The target is a Regulator of ribonuclease activity B domain-containing protein from Gammaproteobacteria.

Target sequence: MDFPKTDDGEILREMHQAGINLSATHNIDFFINFGKKKDAEKMQAEVESNGTEGRFALDENETHDGWVLCCTIAMIPRHDDIIEVERAFDKVAATHQGESDGWGMLQPEG

Starting minibinder: MRIIVLLWPFASRRSREAIRRRMLEALEEARRRGLTAESLFPNYDSVELDPERAVLTVRRRGEVRRYPLRREGGLFIHEGESLIVVVEIVD

Structure prediction before any mutation:
Amino acid sequence: MDFPKTDDGEILREMHQAGINLSATHNIDFFINFGKKKDAEKMQAEVESNGTEGRFALDENETHDGWVLCCTIAMIPRHDDIIEVERAFDKVAATHQGESDGWGMLQPEG
Amino acid sequence: MRIIVLLWPFASRRSREAIRRRMLEALEEARRRGLTAESLFPNYDSVELDPERAVLTVRRRGEVRRYPLRREGGLFIHEGESLIVVVEIVD
Repeated sequence: MDFPKTDDGEILREMHQAGINLSATHNIDFFINFGKKKDAEKMQAEVESNGTEGRFALDENETHDGWVLCCTIAMIPRHDDIIEVERAFDKVAATHQGESDGWGMLQPEG
Repeated sequence: MRIIVLLWPFASRRSREAIRRRMLEALEEARRRGLTAESLFPNYDSVELDPERAVLTVRRRGEVRRYPLRREGGLFIHEGESLIVVVEIVD
């Protein structure tokens, strides 16, 4: 099975090699970094107001000043759909002095 | 020996602290549910920890993957660029 030669494609390859069914719905974590907690909270509020049905967690970076907003979305992790979500979050993050920082998936799901 | 194994494929460089927090929560949940490597990764032929060499060996469909681990507070951890693996011995 061939995967795109991108960072996103490489993660999908790792998931496939670990035996994860890429045609099923999984909880995908998207990460966004902020310097200020209030900016992360503003992004969360905006994403929620846009009707995005996800789970949010906000964590302070213990080793570097800053905040990480994690948005977890249940989706089938297709390469194009991952990119679409990343671009949507990049757009919102940019208006709140944030920067998207990729995505991941925990196995097994907790 | 029974072990719990967690896998986190990811494409993130700076969010590792959030990933670590989520992994610790998942490890506690796996412990509460009594889950093991076989119950978590049913598609493996075998998952074997060598605690003296600090290596996890995973066999699947004739392929062998070895993850070098470091010890941290009772855990064995592999931190790659796109994959974190955490192992805990439960017996």

All structures and binding effects described here are computed, not measured.

What does P9F, in the binder's first strand, do to binding?

Result: The change is expected to enhance affinity. P9 touches target M15 and makes a backbone hydrogen bond with M105. F9 keeps both and also reaches target E14, A18, I20 and Q107. The larger ring probably fills a mostly nonpolar patch that proline only partly covers. This becomes the working design.

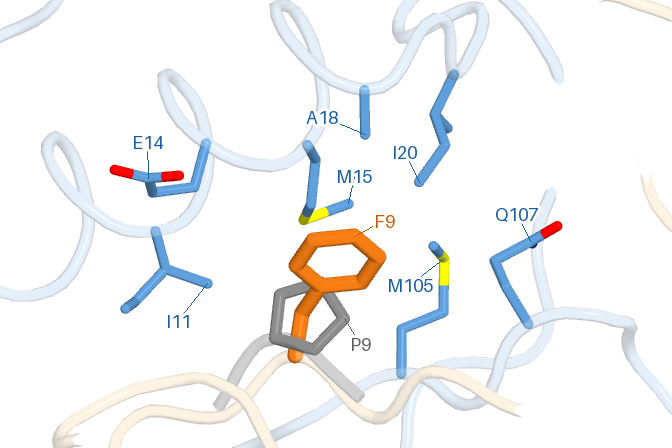
P9F, with the old side chain in gray, the new one in orange, and target residues including M15, A18 and I20 in blue. In every panel, a dashed line is a polar contact in that particular model; some don't hold up in repeat predictions, and the text doesn't count them.

How does E17S, in the first helix, compare?

Result: Predicted binding is unchanged, and E17 stays. Glutamate lies against target E62 and T63, hydrogen bonding to T63 and the E62 backbone. Serine keeps the E62 contacts and swaps T63 for a hydrogen bond to N61, apparently an even trade.

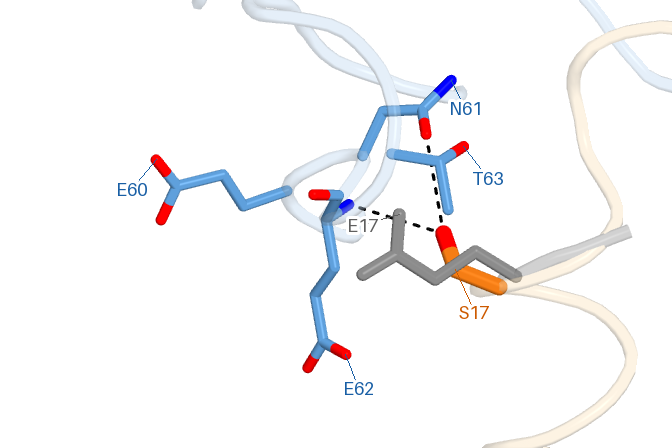
E17S beside target N61, E62 and T63.

What about R21K, one turn further along the helix?

Result: Expected affinity holds level, so R21 remains. Arginine forms salt bridges with target D59 and E62 and a hydrogen bond to the E60 backbone. Lysine retains only the D59 bridge, which suggests that the other links add little.

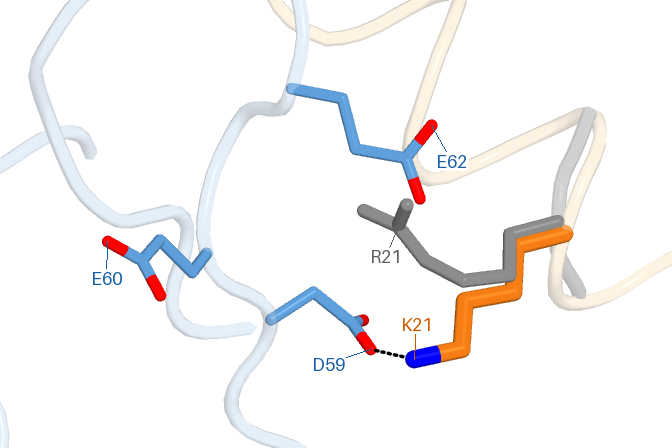
R21K with target D59, E60 and E62.

Back in the first strand, what follows from F9K?

Result: This is expected to reduce affinity sharply, and F9 is kept. Lysine leaves the patch around target M15, A18 and I20 and lies against I11 and W103. The backbone bonds from binder position 9 to target M105 and from binder A11 to target W103 both disappear. A charged side chain seems to suit the patch poorly enough to disturb the strand pairing.

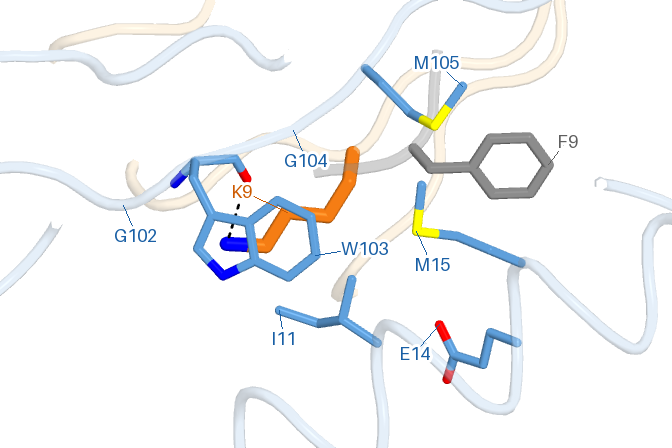
F9K among target I11, M15, W103 and M105.

Does F10Y, at the next position, make a difference?

Result: Predicted binding stays about the same, and the change is dropped. Either ring only grazes target I11, W103 and G104, and the added hydroxyl finds no steady partner.

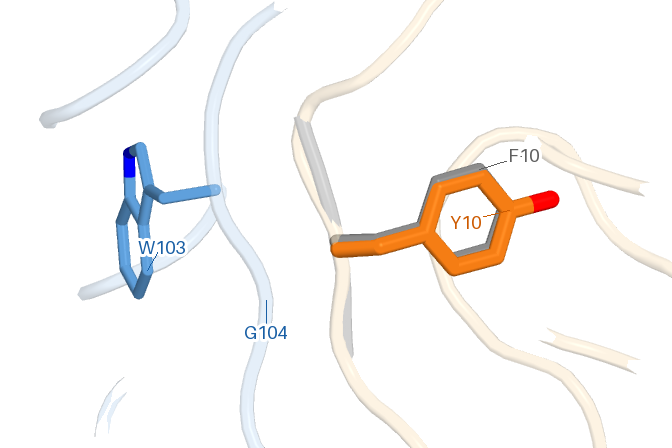
F10Y near target W103 and G104.

What is the effect of Y44R, in a binder loop?

Result: No clear shift in affinity is predicted, so Y44 stays. Tyrosine rests against target A18 and hydrogen bonds to its backbone, whereas arginine makes no lasting contact. That interaction appears dispensable.

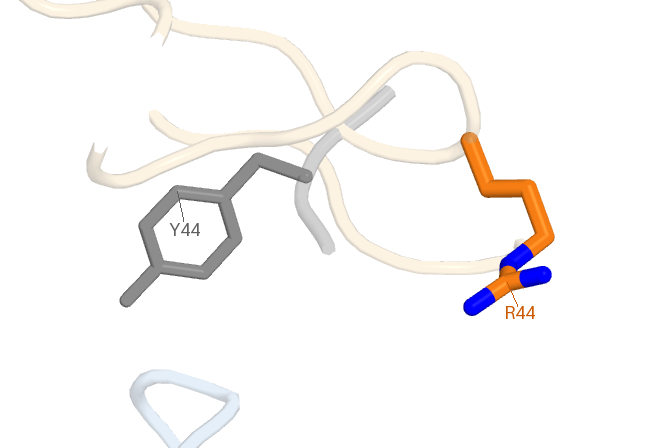
Y44R, with the old binder overlaid on the new pose and no target residue near enough to draw.

How does a design combining W8Y, A18E and I84P fare?

Result: Predicted binding is unchanged, and the set is not adopted. Like tryptophan, Y8 lies against target F31, M105 and L106, but it also hydrogen bonds to D29. Binder E18 keeps alanine's contacts with target D59 and V68 and adds F31, while bringing its negative charge close to D59. Position 84 stays off the interface. A gain and a penalty may be cancelling, though this design cannot separate them.

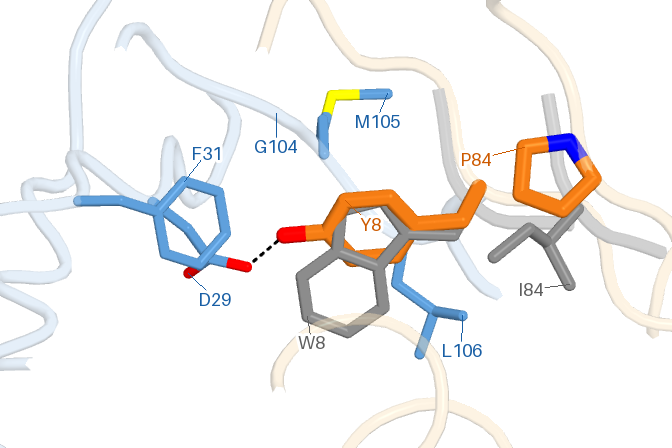
W8Y and I84P, shown with target D29, F31, M105 and L106.

What happens when R21G removes a helix side chain?

Result: Modelled affinity is about the same, and R21 is retained. Glycine gives up the salt bridges to target D59 and E62 and the bond to the E60 backbone. As with lysine, no cost shows, perhaps because exposed charges are nearly as well satisfied by water.

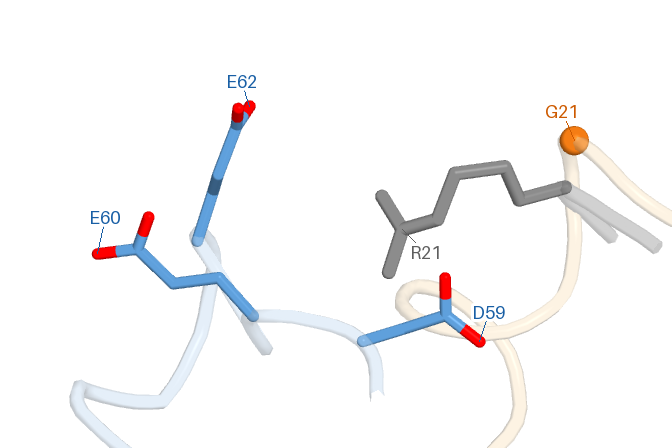
R21G next to target D59, E60 and E62.

And E17G, in the same helix?

Result: Predicted binding is again unchanged, leaving the working design as it is. Glutamate's hydrogen bonds to target T63 and the E62 backbone vanish, and glycine merely brushes E62. This target loop seems to ask little of the binder.

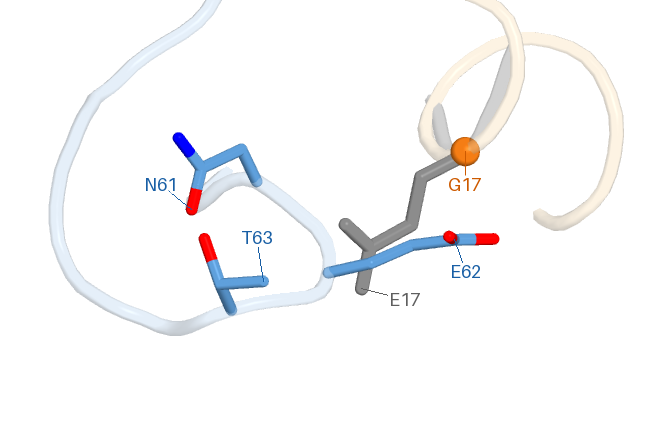
E17G alongside target N61, E62 and T63.

What do L7I, S15K and R22Y do together?

Result: The combination is expected to reduce affinity and is set aside. I7 preserves leucine's backbone bond with target Q107. K15 still touches target F31 but loses serine's hydrogen bonds to N33 and D101, and binder R13 and R14 lose their backbone bonds to D101. Y22 exchanges a salt bridge with target D29 for contact with L106. The loosened hold on D101 is a plausible cause, but no single change can be blamed.

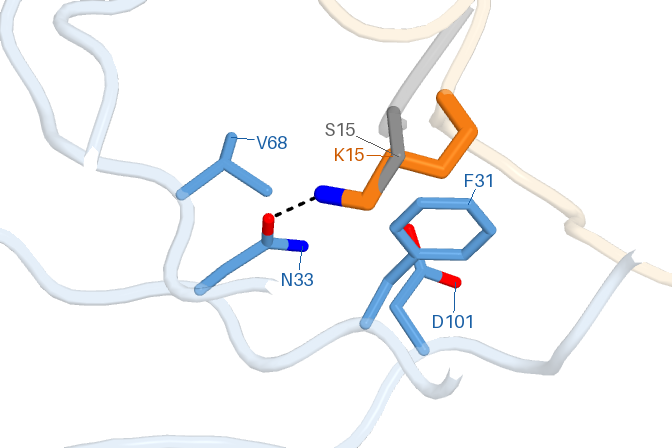
S15K with target F31, N33 and D101.

Where does L6W, in the first strand, leave the design?

Result: Predicted binding is reduced, so L6 stays. Leucine touches target P108, and tryptophan adds L106. However, binder W8 loses contact with target D29 and F31, suggesting that the extra bulk displaces a more useful neighbour.

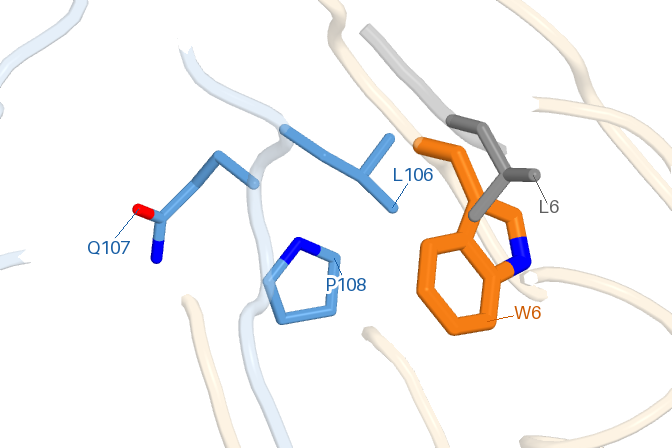
L6W near target L106, Q107 and P108.

What comes of making L7Q, S12A and E17S at once?

Result: Predicted binding is improved, and the working design takes on all three. Q7 keeps the backbone bond with target Q107 and adds a side-chain hydrogen bond to it. A12 stays against target D101 without serine's hydrogen bonds, while S17 trades target T63 for N61. Since E17S alone was neutral, the gain probably involves position 7, position 12 or both.

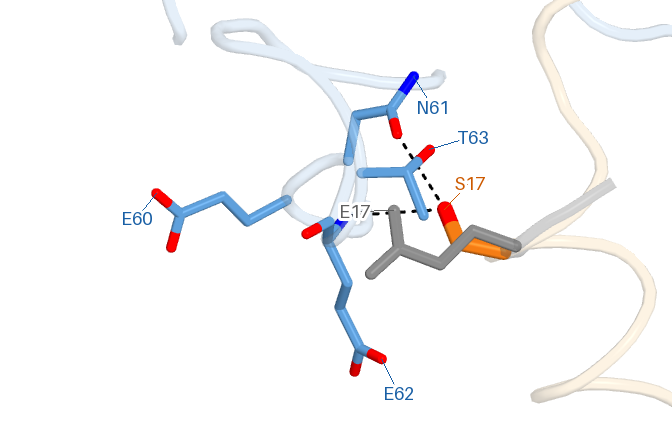
E17S with target E60, N61, E62 and T63.

How does the binder respond to L6I, A12E and A18R?

Result: A large reduction in affinity is predicted, and none of them is kept. I6 reaches target L106 and P108, where leucine now only skims L106. Binder R18 gains a salt bridge with target D59 but loses alanine's contact with F31. E12 gives up contact with target D101 and sits near target D7, a like charge. Repulsion or crowding could be responsible, though the changes are not separated.

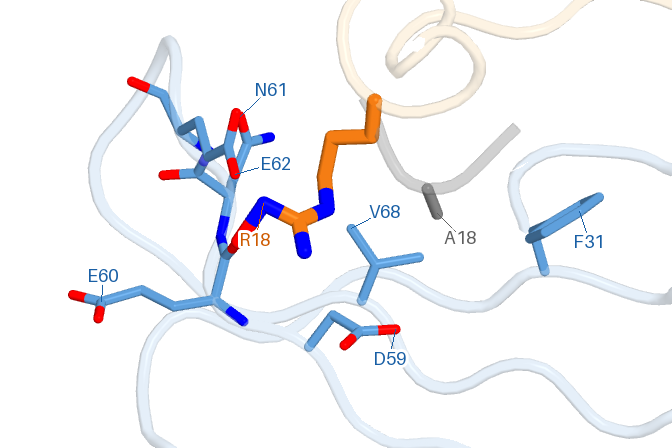
A18R amid target F31, D59 and V68.

What does A12Y, in the loop after the first strand, do alone?

Result: It is expected to reduce affinity greatly, so A12 remains. Alanine sits against target D101, whereas tyrosine only grazes D7, D101 and G102. Binder R13 loses its backbone bond to target D101, and binder S15 loses touch with target F31. The loop probably needs a small residue here to settle against the target.

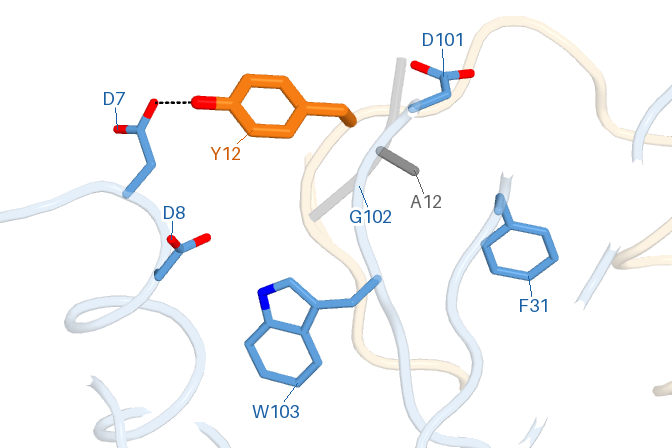
A12Y near target D7, D101 and G102.

What about W8Y by itself?

Result: Predicted binding is greatly improved, and Y8 joins the working design. Here tryptophan touches target D29, M105 and L106. Tyrosine keeps M105 and L106, adds F31 and G104, and hydrogen bonds to D29. Its slimmer ring and hydroxyl seem to match a nonpolar surface edged by an acid. The earlier neutral design containing W8Y may have been held back by A18E or I84P, although it also differed at positions 7, 12 and 17.

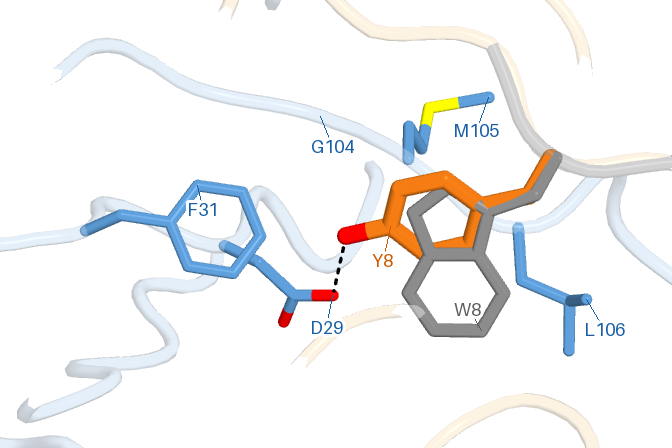
W8Y among target D29, F31, G104, M105 and L106.

Does M23L, in the first helix, alter the picture?

Result: Expected affinity is unchanged, and M23 stays. Methionine has no consistent contact with the target in this design, and leucine comes only to the fringe of target L106.

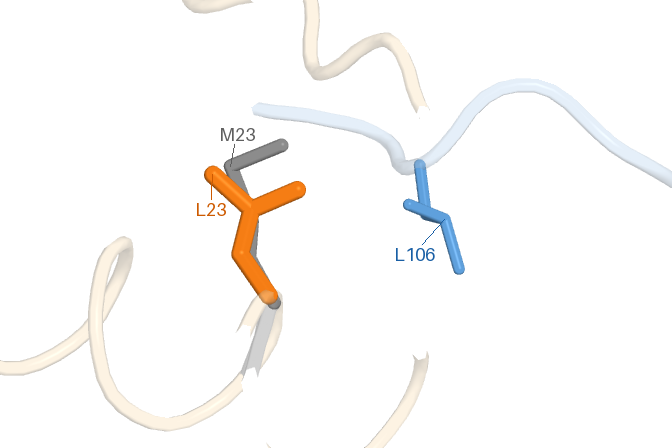
M23L near target L106.

How do R14N, S15L and Y44I perform as a group?

Result: These changes are expected to reduce affinity and are discarded. N14 hydrogen bonds to target D101 but lacks arginine's salt bridges to E99 and D101 and its contacts with N33. L15 keeps target F31 while losing serine's hydrogen bonds to N33 and D101. I44 drops tyrosine's faint contacts with target A18 and Q107. Position 44 tolerated arginine earlier, so the thinner polar network at 14 and 15 is the likelier cause.

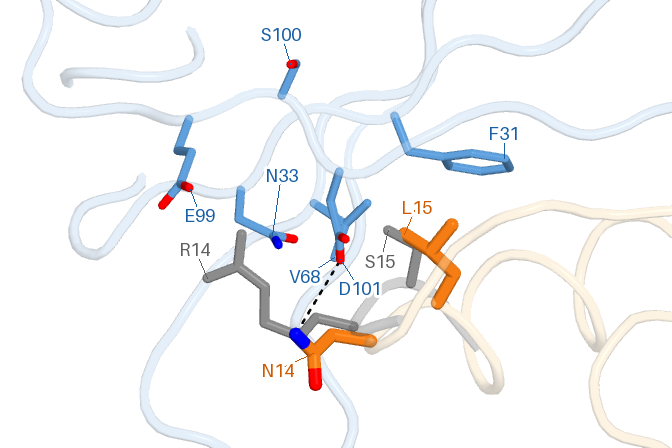
R14N and S15L with target F31, N33, E99 and D101.

What happens when S17E restores the original residue?

Result: Predicted binding is unchanged, so S17 stays. Serine touches target N61 and bonds to the E60 backbone, while glutamate shifts those contacts to E62 and T63. Once more, the choice at this position seems to matter little.

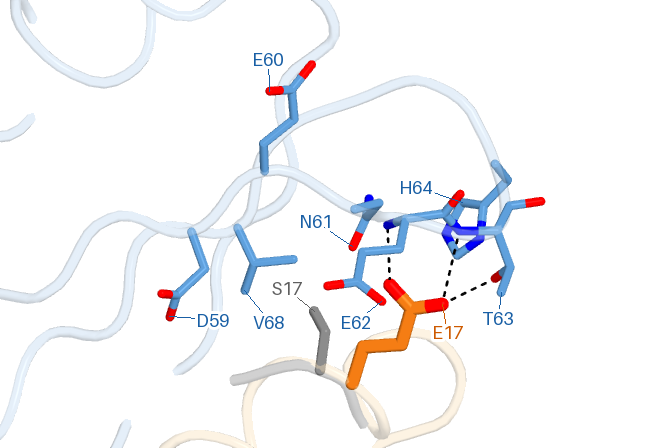
S17E beside target E60, N61, E62 and T63.

The best design overall carries L7Q, W8Y, P9F, S12A and E17S. Its interface is modelled with confidence, and its predicted binding is much improved over the start.

Final minibinder: MRIIVLQYFFAARRSRSAIRRRMLEALEEARRRGLTAESLFPNYDSVELDPERAVLTVRRRGEVRRYPLRREGGLFIHEGESLIVVVEIVD

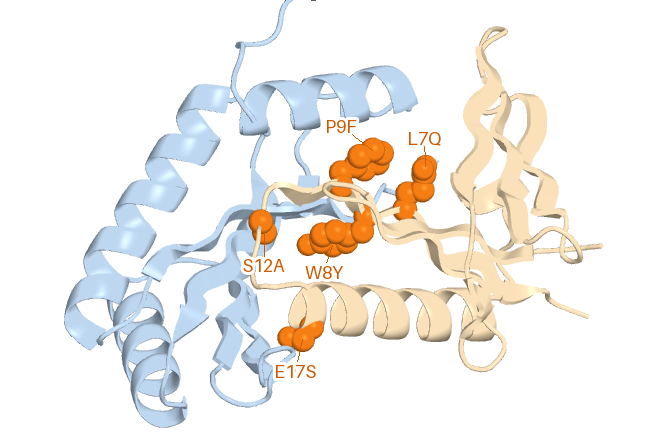
The final complex, with the target in pale blue, the binder in pale orange and the side chains that differ from the start as orange spheres.

The predictions favor a binder whose first strand pairs, through the backbones of positions 7, 9 and 11, with target Q107, M105 and W103. Two aromatic side chains give the clearest gains: tyrosine at 8, lying against target F31 and hydrogen bonding to D29, and phenylalanine at 9, covering target M15, A18 and I20. Glutamine at 7 adds a hydrogen bond to target Q107, though its benefit is never isolated.

In the following loop, the models prefer a small residue at 12. They also appear to favor arginine at 14 and serine at 15, which together engage target N33, E99 and D101, although that evidence comes from combined changes. Positions 17, 21 and 44 tolerate losing their contacts, and conservative swaps at 10 and 23 make no predicted difference.

The computed outcomes argue against lysine at 9, tryptophan at 6 and a bulky ring at 12. With less certainty, they also warn against an acid at 12, a long charged side chain at 18, and any change that loosens the loop's hold on target D101.